Interviewer: The target is a RelE family toxin from a type II toxin-antitoxin system of Streptomyces, and the binder is a nanobody. Both are numbered sequentially from the first residue shown.

Target sequence: MASTPRFTTTAQSALHALSPDVLQRYWTEIQSIAADPYGKGRPLRGIEDPYDRVLSFGDGWIRYSVRPLEEPEVLITDLDWYTL

Starting binder sequence: QVQLVESGGGSVQAGGSLRLSCAASGTTFSIDTFGWFRQAPGKEREGVAALKPEVDVPYYADSVKGRFTVSLDNAKNTVYLQMNSLKPEDTALYYCAATTTRGYGMFRPEKFAYWGQGTQVTVSA

Predicted complex (target, then binder):
Amino acid sequence: MASTPRFTTTAQSALHALSPDVLQRYWTEIQSIAADPYGKGRPLRGIEDPYDRVLSFGDGWIRYSVRPLEEPEVLITDLDWYTL
Amino acid sequence: QVQLVESGGGSVQAGGSLRLSCAASGTTFSIDTFGWFRQAPGKEREGVAALKPEVDVPYYADSVKGRFTVSLDNAKNTVYLQMNSLKPEDTALYYCAATTTRGYGMFRPEKFAYWGQGTQVTVSA
């Protein structure tokens, strides 16, 4: 289990752009990352850093990095939600 | 400035397949999102598929999920739309589009600054 996730300015701006329903879904997914930071998502393709990761779900995604400490630290770096 | 050129359109029978290509040139490093859109006569332009190069996470409209696949060849700056199990209702003018600005939560035509001229796809019953 990781400590409470931190957010870059980019990720904070992205969260603020979401509607309330979508934001609630994002909080659920962010908590799932914190609960299992190495088991959720996948490493970003084309990068040899296994700690730069993306979780995709439904119509959205979250990019995050994990500092591999004894108590892992999660930094949410970006996110977006596709709507038509 | 970004330029987009589509190719690969044509006529096929229902159940057939086509692969569309969209070659990007110019300041392609600045592209945030590629999109595929389509417009049938008398209808509004609608989103079909999208891909953000940075995270390589595709998105599909419900009407095409499981049948269409979007992909990117970064070396060629070319995005593809593989269209399988085509139906007559897929008949439309298909457009490649790109945006260079960060859009959050949107896959709508007005969010895209750059457009190709379109390639016609016609699916016969």
């Amino acid at each position: 289990m990781a400590s409470t996730p931190r957010f870059t300015t980019t990720a904070q701006s992205a969260l603020h752009a979401l509607s309330p329903d979508v934001l609630q879904r994002y909080w659920t997914e962010i908590q799932s990352i914190a609960a299992d930071p190495y088991g959720k998502g996948r490493p970003l393709r084309g990068i040899e850093d296994p700690y730069d990761r993306v979780l995709s779900f439904g119509d959205g995604w979250i990019r995050y990095s994990v500092r591999p400490l004894e108590e892992p630290e999660v930094l949410i770096t970006d996110l977006d939600w596709y709507t038509l | 400035q970004v330029q987009l050129v589509e190719s690969g359109g044509g006529s096929v029978q229902a159940g057939g397949s086509l692969r569309l290509s969209c070659a990007a040139s110019g300041t392609t490093f600045s592209i945030d999102t590629f999109g595929w859109f389509r417009q049938a006569p008398g209808k509004e332009r609608e989103g079909v598929a999208a891909l953000k190069p940075e995270v390589d996470v595709p998105y599909y409209a419900d009407s095409v999920k499981g049948r269409f696949t979007v992909s990117l060849d970064n070396a060629k700056n070319t995005v593809y739309l593989q269209m399988n199990s085509l139906k007559p209702e897929d008949t439309a003018l298909y457009y490649c589009a790109a945006t260079t600005t960060r859009g959050y939560g949107m896959f709508r035509p007005e969010k895209f600054a750059y457009w190709g001229q379109g390639t016609q796809v016609t699916v016969s019953a």

Every structure and every verdict here is computed; no affinity has been measured.

Interviewer: The first step is V55A, in the binder's CDR2. Would you expect it to help this binder engage the target?

Designer: No, it is predicted to hinder engagement badly. In the starting design, V55 sits against the target's L44 and W61, and its backbone hydrogen-bonds to the target's R42. With alanine, the model gives no trustworthy pose, so the new contacts can't be read. My inference is that alanine is too small to fill this greasy spot. V55 stays.

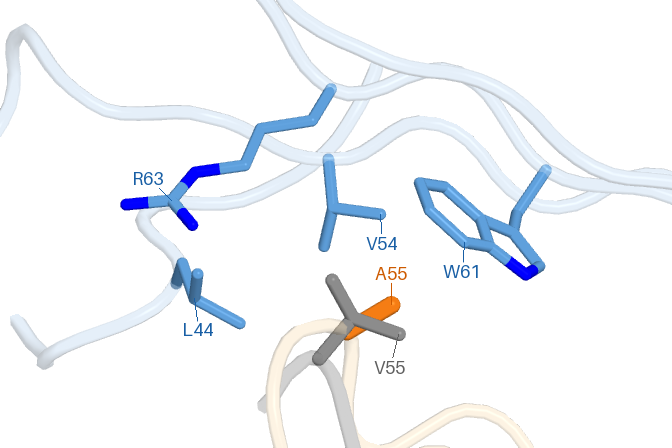
V55A in the binder, with the target's L44, V54, W61 and R63; the old side chain is gray, the new one orange and the target's residues blue. Dashes in these pictures mark polar contacts in a single prediction; the text goes by what most predictions agree on, which may be fewer bonds.

Interviewer: Next, K52F and E54S together, also in CDR2. Which better describes this variant: a stronger binder than the incumbent, or a weaker one?

Designer: A stronger binder, by prediction, and both changes are carried forward. K52 lies against the target's W61 and D80 and forms a salt bridge with D80. F52 gives up that charge pair but keeps both neighbours and adds the target's Y82. E54 has a salt bridge with the target's R63 but also sits near D78, a like charge; S54 makes only slight contact with L44 and R63. Meanwhile the binder's V55 gains contact with the target's V54 and R63. An aromatic ring plausibly suits W61 and Y82, though this step can't divide the credit.

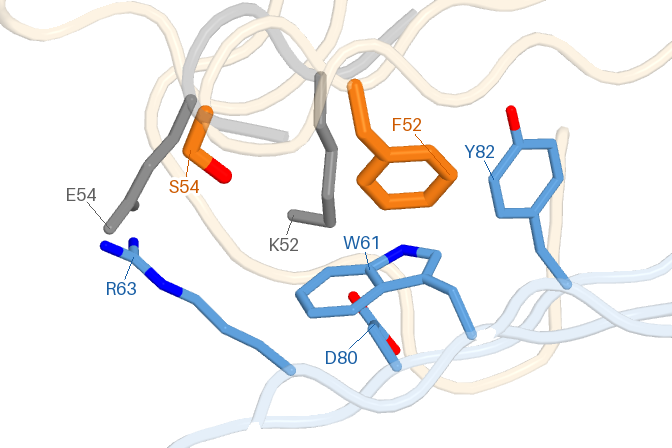
K52F and E54S in the binder, with the target's W61, R63, D80 and Y82.

Interviewer: Back to position 55, this time with V55K. Is complex formation with the target favoured or disfavoured?

Designer: Strongly disfavoured, according to the model. V55 now nestles among the target's L44, V54, W61 and R63, with its backbone hydrogen bond to R42 intact. The lysine variant has no pose worth trusting. A likely reason is that lysine brings a positive charge to a mostly hydrophobic patch that already holds the positive R63. Valine remains.

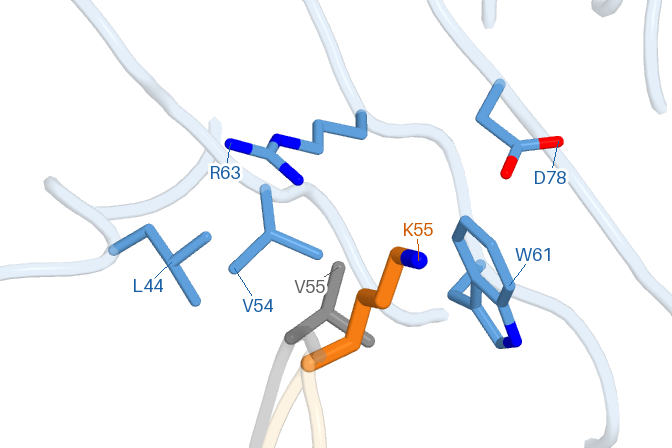
V55K in the binder, with the target's L44, V54, W61, R63 and D78.

Interviewer: Then three changes at once: L51V and F52R in CDR2, and G105F in CDR3. Does the set compromise binding relative to the incumbent?

Designer: Yes, it compromises it severely in the predictions. L51 has no steady target contact, and neither does V51. R52 gains a salt bridge with the target's D80 and stays against W61, but loses Y82. At 105, glycine's backbone hydrogen bonds with the target's W81 and T83 disappear, and phenylalanine only grazes T83. The binder's V55 also loses its backbone bond to R42. A bulky side chain at 105 may disturb that backbone pairing, but three changes came together, so none can be blamed alone. All are dropped.

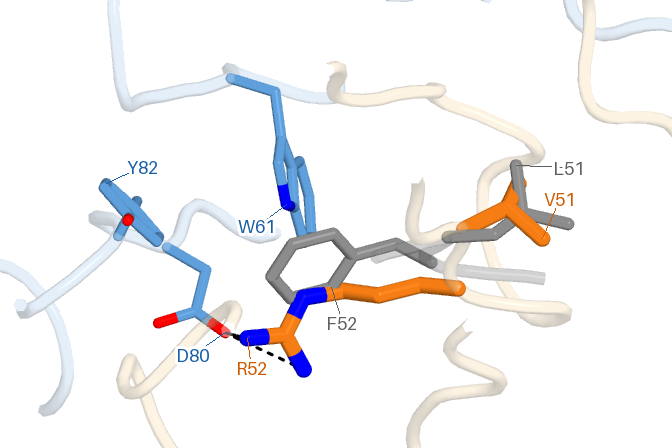
F52R and L51V in the binder, with the target's W61, D80 and Y82.

Interviewer: Another triple: Y59M in CDR2, with R102L and Y104F in CDR3. Would you expect it to help the binder engage the target?

Designer: No, it is expected to hinder engagement. M59 actually touches more of the target than Y59 does, adding G60 and W61 to D59 and Y82. R102, however, has a salt bridge with the target's D78 and a side-chain hydrogen bond to the backbone of L79; L102 has neither and rests on Y82 instead. F104 keeps the target's A14, A17 and D80 and reaches L18, but loses W81 and a backbone bond to D80. Losing the positive charge opposite D78 is a plausible cost, though not an isolated one. The incumbent stands.

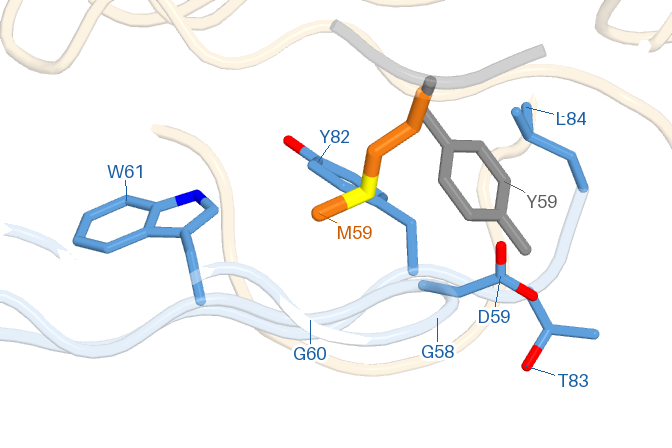
Y59M in the binder, with the target's G58, D59, G60, W61, Y82, T83 and L84.

Interviewer: Now Y104D by itself. Which better describes it: a stronger binder than the incumbent, or a weaker one?

Designer: Neither; it is predicted to bind about equally well. That is surprising, because Y104 touches the target's A14, A17, D80 and W81, and D104 has no steady contact at all. The neighbouring G105 also loses its backbone bond with W81, and F107 comes away from Y82. The contacts don't explain the tie. Tyrosine is kept.

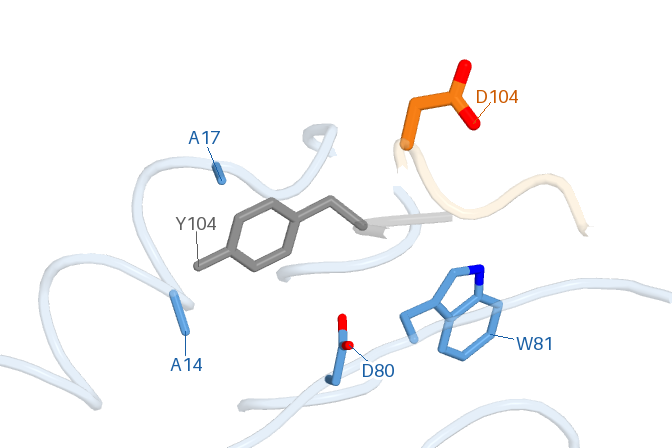
Y104D in the binder, with the target's A14, A17, D80 and W81.

Interviewer: F52K puts the original lysine back, with S54 still in place. Is complex formation favoured or disfavoured?

Designer: Disfavoured, in the model's view. K52 still lies against the target's W61, D80 and Y82, and it gains both a salt bridge with D80 and a backbone hydrogen bond to Y82. Yet V55 loses the target's V54, and V57 loses S56. I infer that a ring beside W61 and Y82 is worth more here than the charge pair. F52 stays.

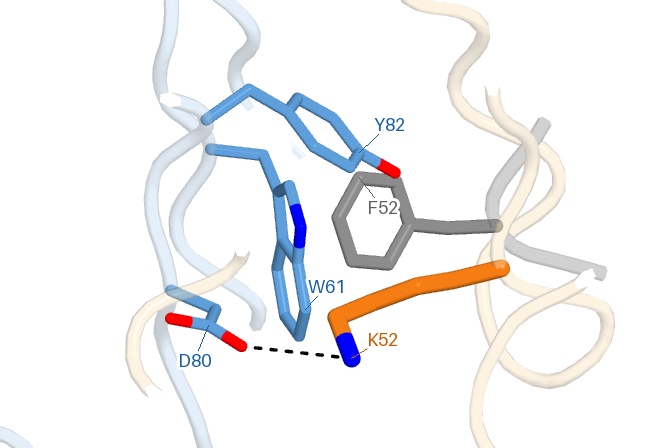
F52K in the binder, with the target's W61, D80 and Y82.

Interviewer: The same F52K, now joined by T100S and Y104G in CDR3. Does this compromise binding relative to the incumbent?

Designer: Yes, the prediction is a weaker complex. K52 keeps the target's W61 and Y82 but loses D80, this time without a salt bridge. Position 100 has no steady contact before or after. G104 gives up nearly everything Y104 touches, leaving a slight brush with T83. F52K alone is already predicted to weaken binding, so it may account for much of this, but the shares can't be separated. Nothing is carried forward.

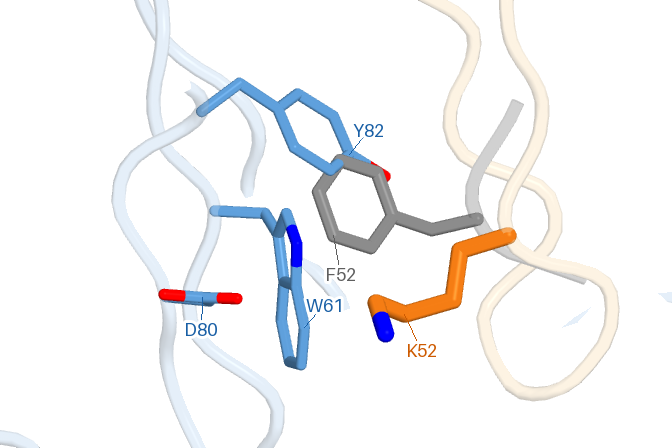
F52K in the binder, shown with the target's W61, D80 and Y82.

Interviewer: Next, D56A in CDR2 with Y104T in CDR3. Would you expect the pair to help engagement?

Designer: No, it should hinder engagement, by prediction. D56 has a salt bridge with the target's R45 and a backbone hydrogen bond to R42; A56 keeps only the latter. T104 loses all of the tyrosine's steady contacts. Elsewhere, F52 loses D80, V55 loses L44, and R102 loses its bond to the backbone of L79. Less contact overall fits the result, but the step doesn't show which change matters more. Both are rejected.

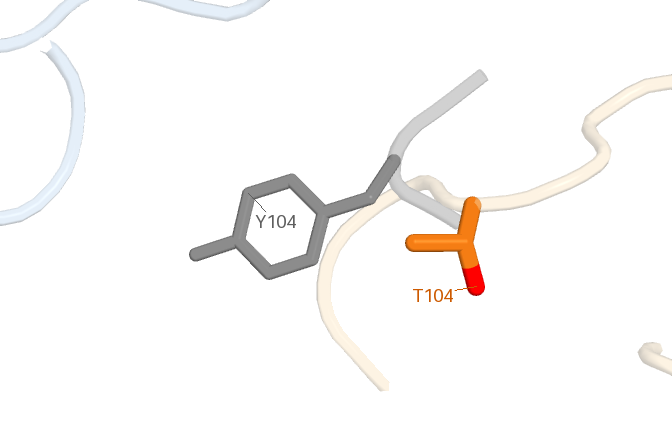
Y104T, with the old binder laid onto the new pose and no target residue close enough to be drawn.

Interviewer: V57T in CDR2 comes with G105H in CDR3. Which better describes this variant: stronger than the incumbent, or weaker?

Designer: A far weaker one, as modelled. V57 sits against the target's S56 and W61, while G105 pairs backbone to backbone with W81 and T83. No reliable pose emerges for the variant, so the fate of those contacts is unknown. Histidine's bulk at the glycine position is one plausible problem, but V57T can't be cleared. Both originals stay.

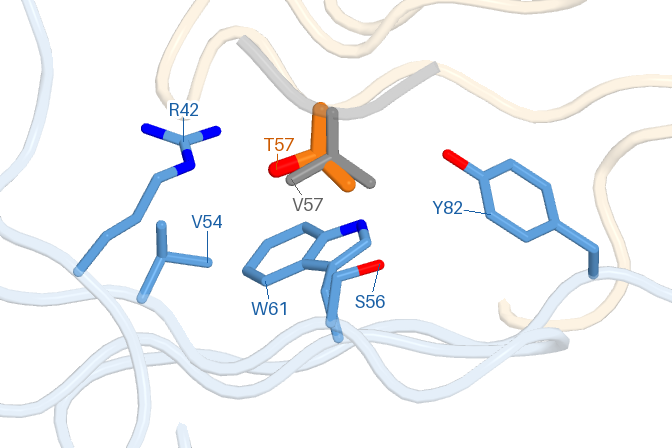
V57T in the binder, with the target's R42, V54, S56, W61 and Y82.

Interviewer: V55A returns, alongside Y59F and G105F. Is complex formation favoured or disfavoured?

Designer: Strongly disfavoured, the model says, and again without a dependable pose. V55 fills the patch around the target's L44, V54, W61 and R63, Y59 touches D59 and Y82, and G105 supplies backbone bonds to W81 and T83. V55A alone was predicted to be very damaging in the starting design, so the lost bulk there is a reasonable suspect. What Y59F does on its own stays unknown. The incumbent is unchanged.

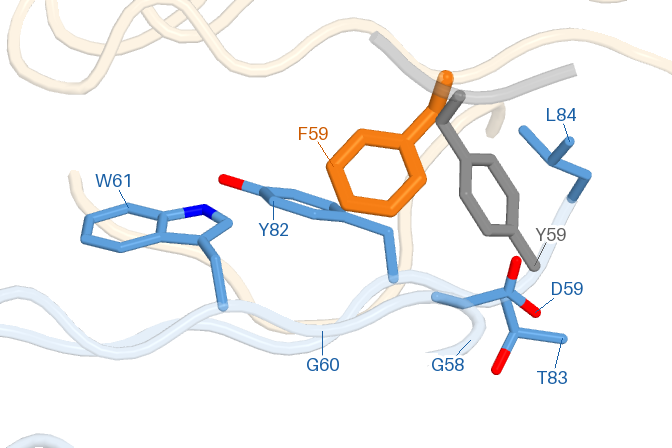
Y59F in the binder, with the target's G58, D59, G60, W61, Y82, T83 and L84.

Interviewer: G105L is a single change. Does it compromise binding relative to the incumbent?

Designer: Yes, it is predicted to compromise it. Both backbone hydrogen bonds, with the target's W81 and T83, are lost, and the leucine only skims T83. M106 picks up contact with the target's Y82 while F107 loses it. With only one change made, the cost belongs to position 105: a side chain there seems to get in the way of close backbone pairing. Glycine stays.

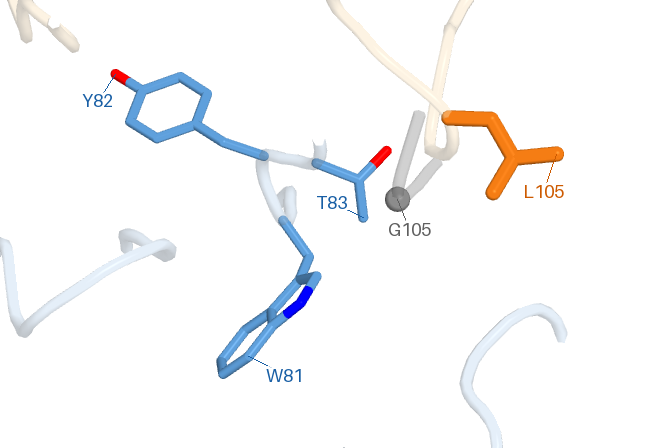
G105L in the binder, with the target's W81, Y82 and T83.

Interviewer: F52K appears again, now with M106P in CDR3. Would you expect this pair to help?

Designer: No, the prediction is poorer engagement. K52 forms its salt bridge with the target's D80 and keeps W61, but loses Y82. M106 has only light contact with Y82 and T83, and P106 has even less. V57 gains a backbone bond to Y82, while G105 loses its bond with W81. The result agrees with F52K alone, so the missing ring is a fair suspect, with proline's part unresolved. Neither change is kept.

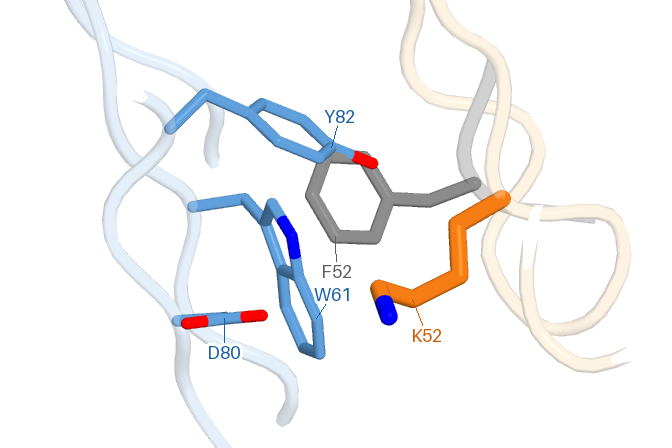
F52K in the binder, again with the target's W61, D80 and Y82.

Interviewer: Three changes now: D56N and Y59S in CDR2, and M106L in CDR3. Which better describes the variant: a stronger binder than the incumbent, or a weaker one?

Designer: A stronger one, by prediction, so all three are carried forward. N56 keeps the backbone bond to the target's R42 but not the salt bridge with R45. S59 gives up the tyrosine's hold on D59 and Y82 for faint contact with G58, Y82 and L84. L106 sits more firmly against T83 than M106 does. G103 and Y104 gain backbone bonds, to D80 and W81 respectively, while G105 loses its own to W81. Better backbone pairing in CDR3 may help, but no single change earns the credit.

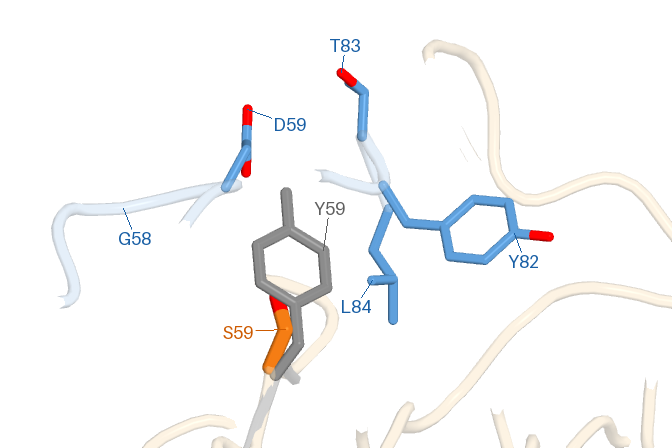
Y59S in the binder, with the target's G58, D59, Y82, T83 and L84.

Interviewer: Against that new incumbent come R102G, G103F and Y104F, all in CDR3. Is complex formation favoured or disfavoured?

Designer: Strongly disfavoured in the predictions, with no believable pose. R102 now has salt bridges with the target's D78 and D80, G103 a backbone bond to D80, and Y104 contacts with A14, A17, D80 and W81. Removing arginine's charge beside two aspartates is a likely part of the damage, though the three changes can't be told apart. All are discarded.

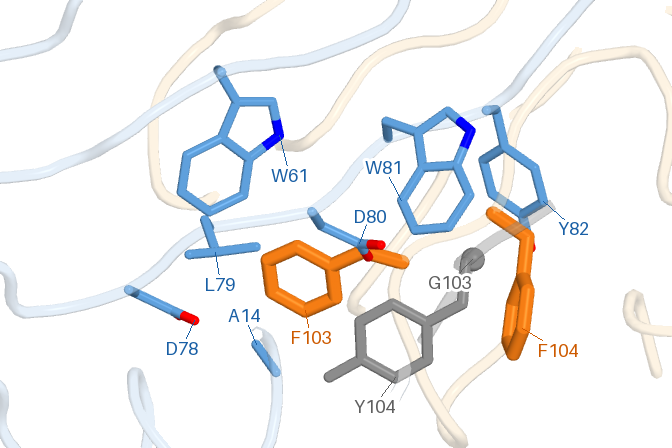
Y104F and G103F laid onto the earlier design's pose, with the target's A14, W61, D78, L79, D80, W81 and Y82.

Interviewer: S54G, in CDR2. Does it compromise binding relative to the incumbent?

Designer: No, it is predicted to match it. S54 only lightly meets the target's L44, W61 and R63, and G54 retains a trace of contact with L44. With so little at stake, a tie makes sense. Serine stays.

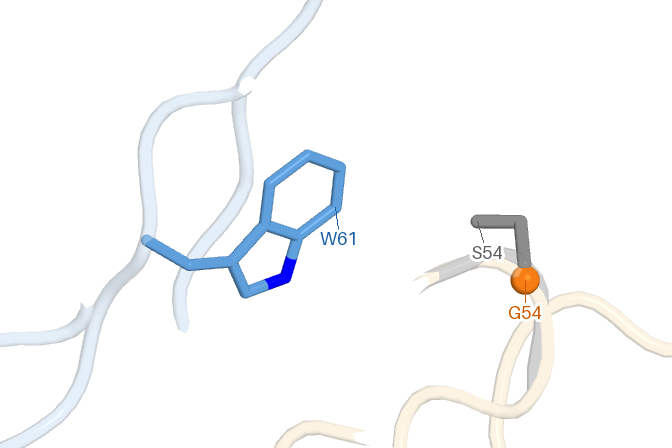
S54G in the binder, with the target's W61.

Interviewer: S59K, also in CDR2. Would you expect it to help the binder engage the target?

Designer: Yes, it is predicted to help, and K59 is carried forward. S59 has only faint contacts, whereas K59 hydrogen-bonds to the target's S56 and to the backbone of F57, G58 and G60, and lies along G58, D59 and G60. G105 also regains its backbone bond with W81, although F52 and Y104 lose their side contacts with W81. As the only change, S59K owns this gain. Lysine's length and polarity plausibly let it reach polar groups that serine can't.

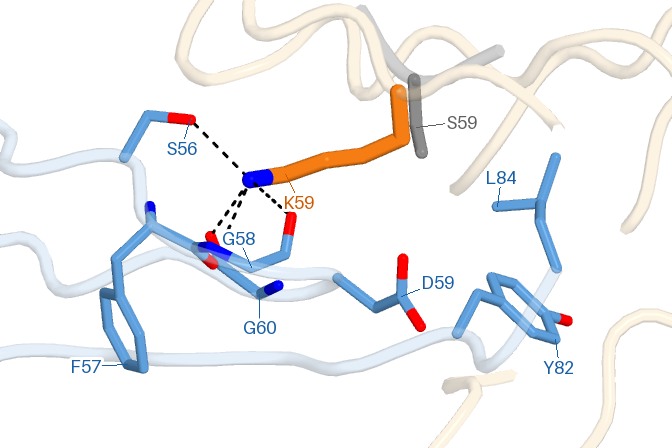
S59K in the binder, with the target's S56, F57, G58, D59, G60, Y82 and L84.

Interviewer: And L106E, in CDR3. Which better describes it: stronger than the incumbent, or weaker?

Designer: Neither; the model expects equivalent binding. Leucine and glutamate both rest against the target's T83, and that shared contact fits the tie. Leucine is kept.

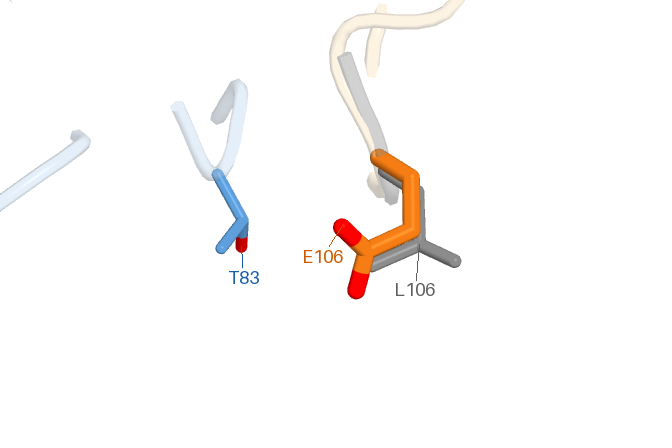
L106E in the binder, with the target's T83.

Interviewer: Which design is the overall best, then?

Designer: The one carrying K52F, E54S, D56N, Y59K and M106L, predicted to be a far stronger binder than the start.

Final binder sequence: QVQLVESGGGSVQAGGSLRLSCAASGTTFSIDTFGWFRQAPGKEREGVAALFPSVNVPKYADSVKGRFTVSLDNAKNTVYLQMNSLKPEDTALYYCAATTTRGYGLFRPEKFAYWGQGTQVTVSA

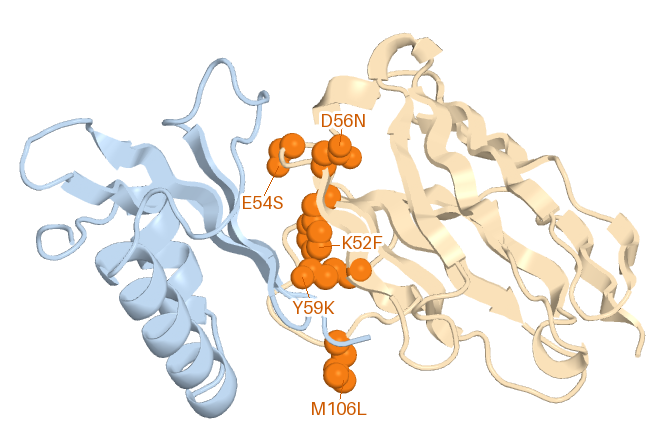
The whole final complex, with the target pale blue, the binder pale orange and the side chains that differ from the start as orange spheres.

Interviewer: What does this target want from a binder?

Designer: The predictions favor a compact hydrophobic residue at 55, against the target's L44, V54, W61 and R63: valine holds, while alanine and lysine both fail. They favor an aromatic at 52, beside W61 and Y82, since lysine alone does worse there despite its salt bridge with D80. At 59 they favor a long, polar lysine that can reach S56 and the backbone of F57 to G60. At 105 they favor glycine, whose backbone pairs with W81 and T83; leucine alone weakens the prediction.

Other lessons are less certain. Arginine at 102 looks valuable opposite D78, and V57 looks useful near W61, but both were changed only in company. Asparagine at 56 arrived with other changes, so its own effect is unknown. Position 54 tolerates serine or glycine, 106 tolerates leucine or glutamate, and 104 tolerates aspartate, for reasons the contacts don't reveal. What to avoid, then, is shrinking or charging position 55, trading the ring at 52 for a charge, and putting a side chain at 105.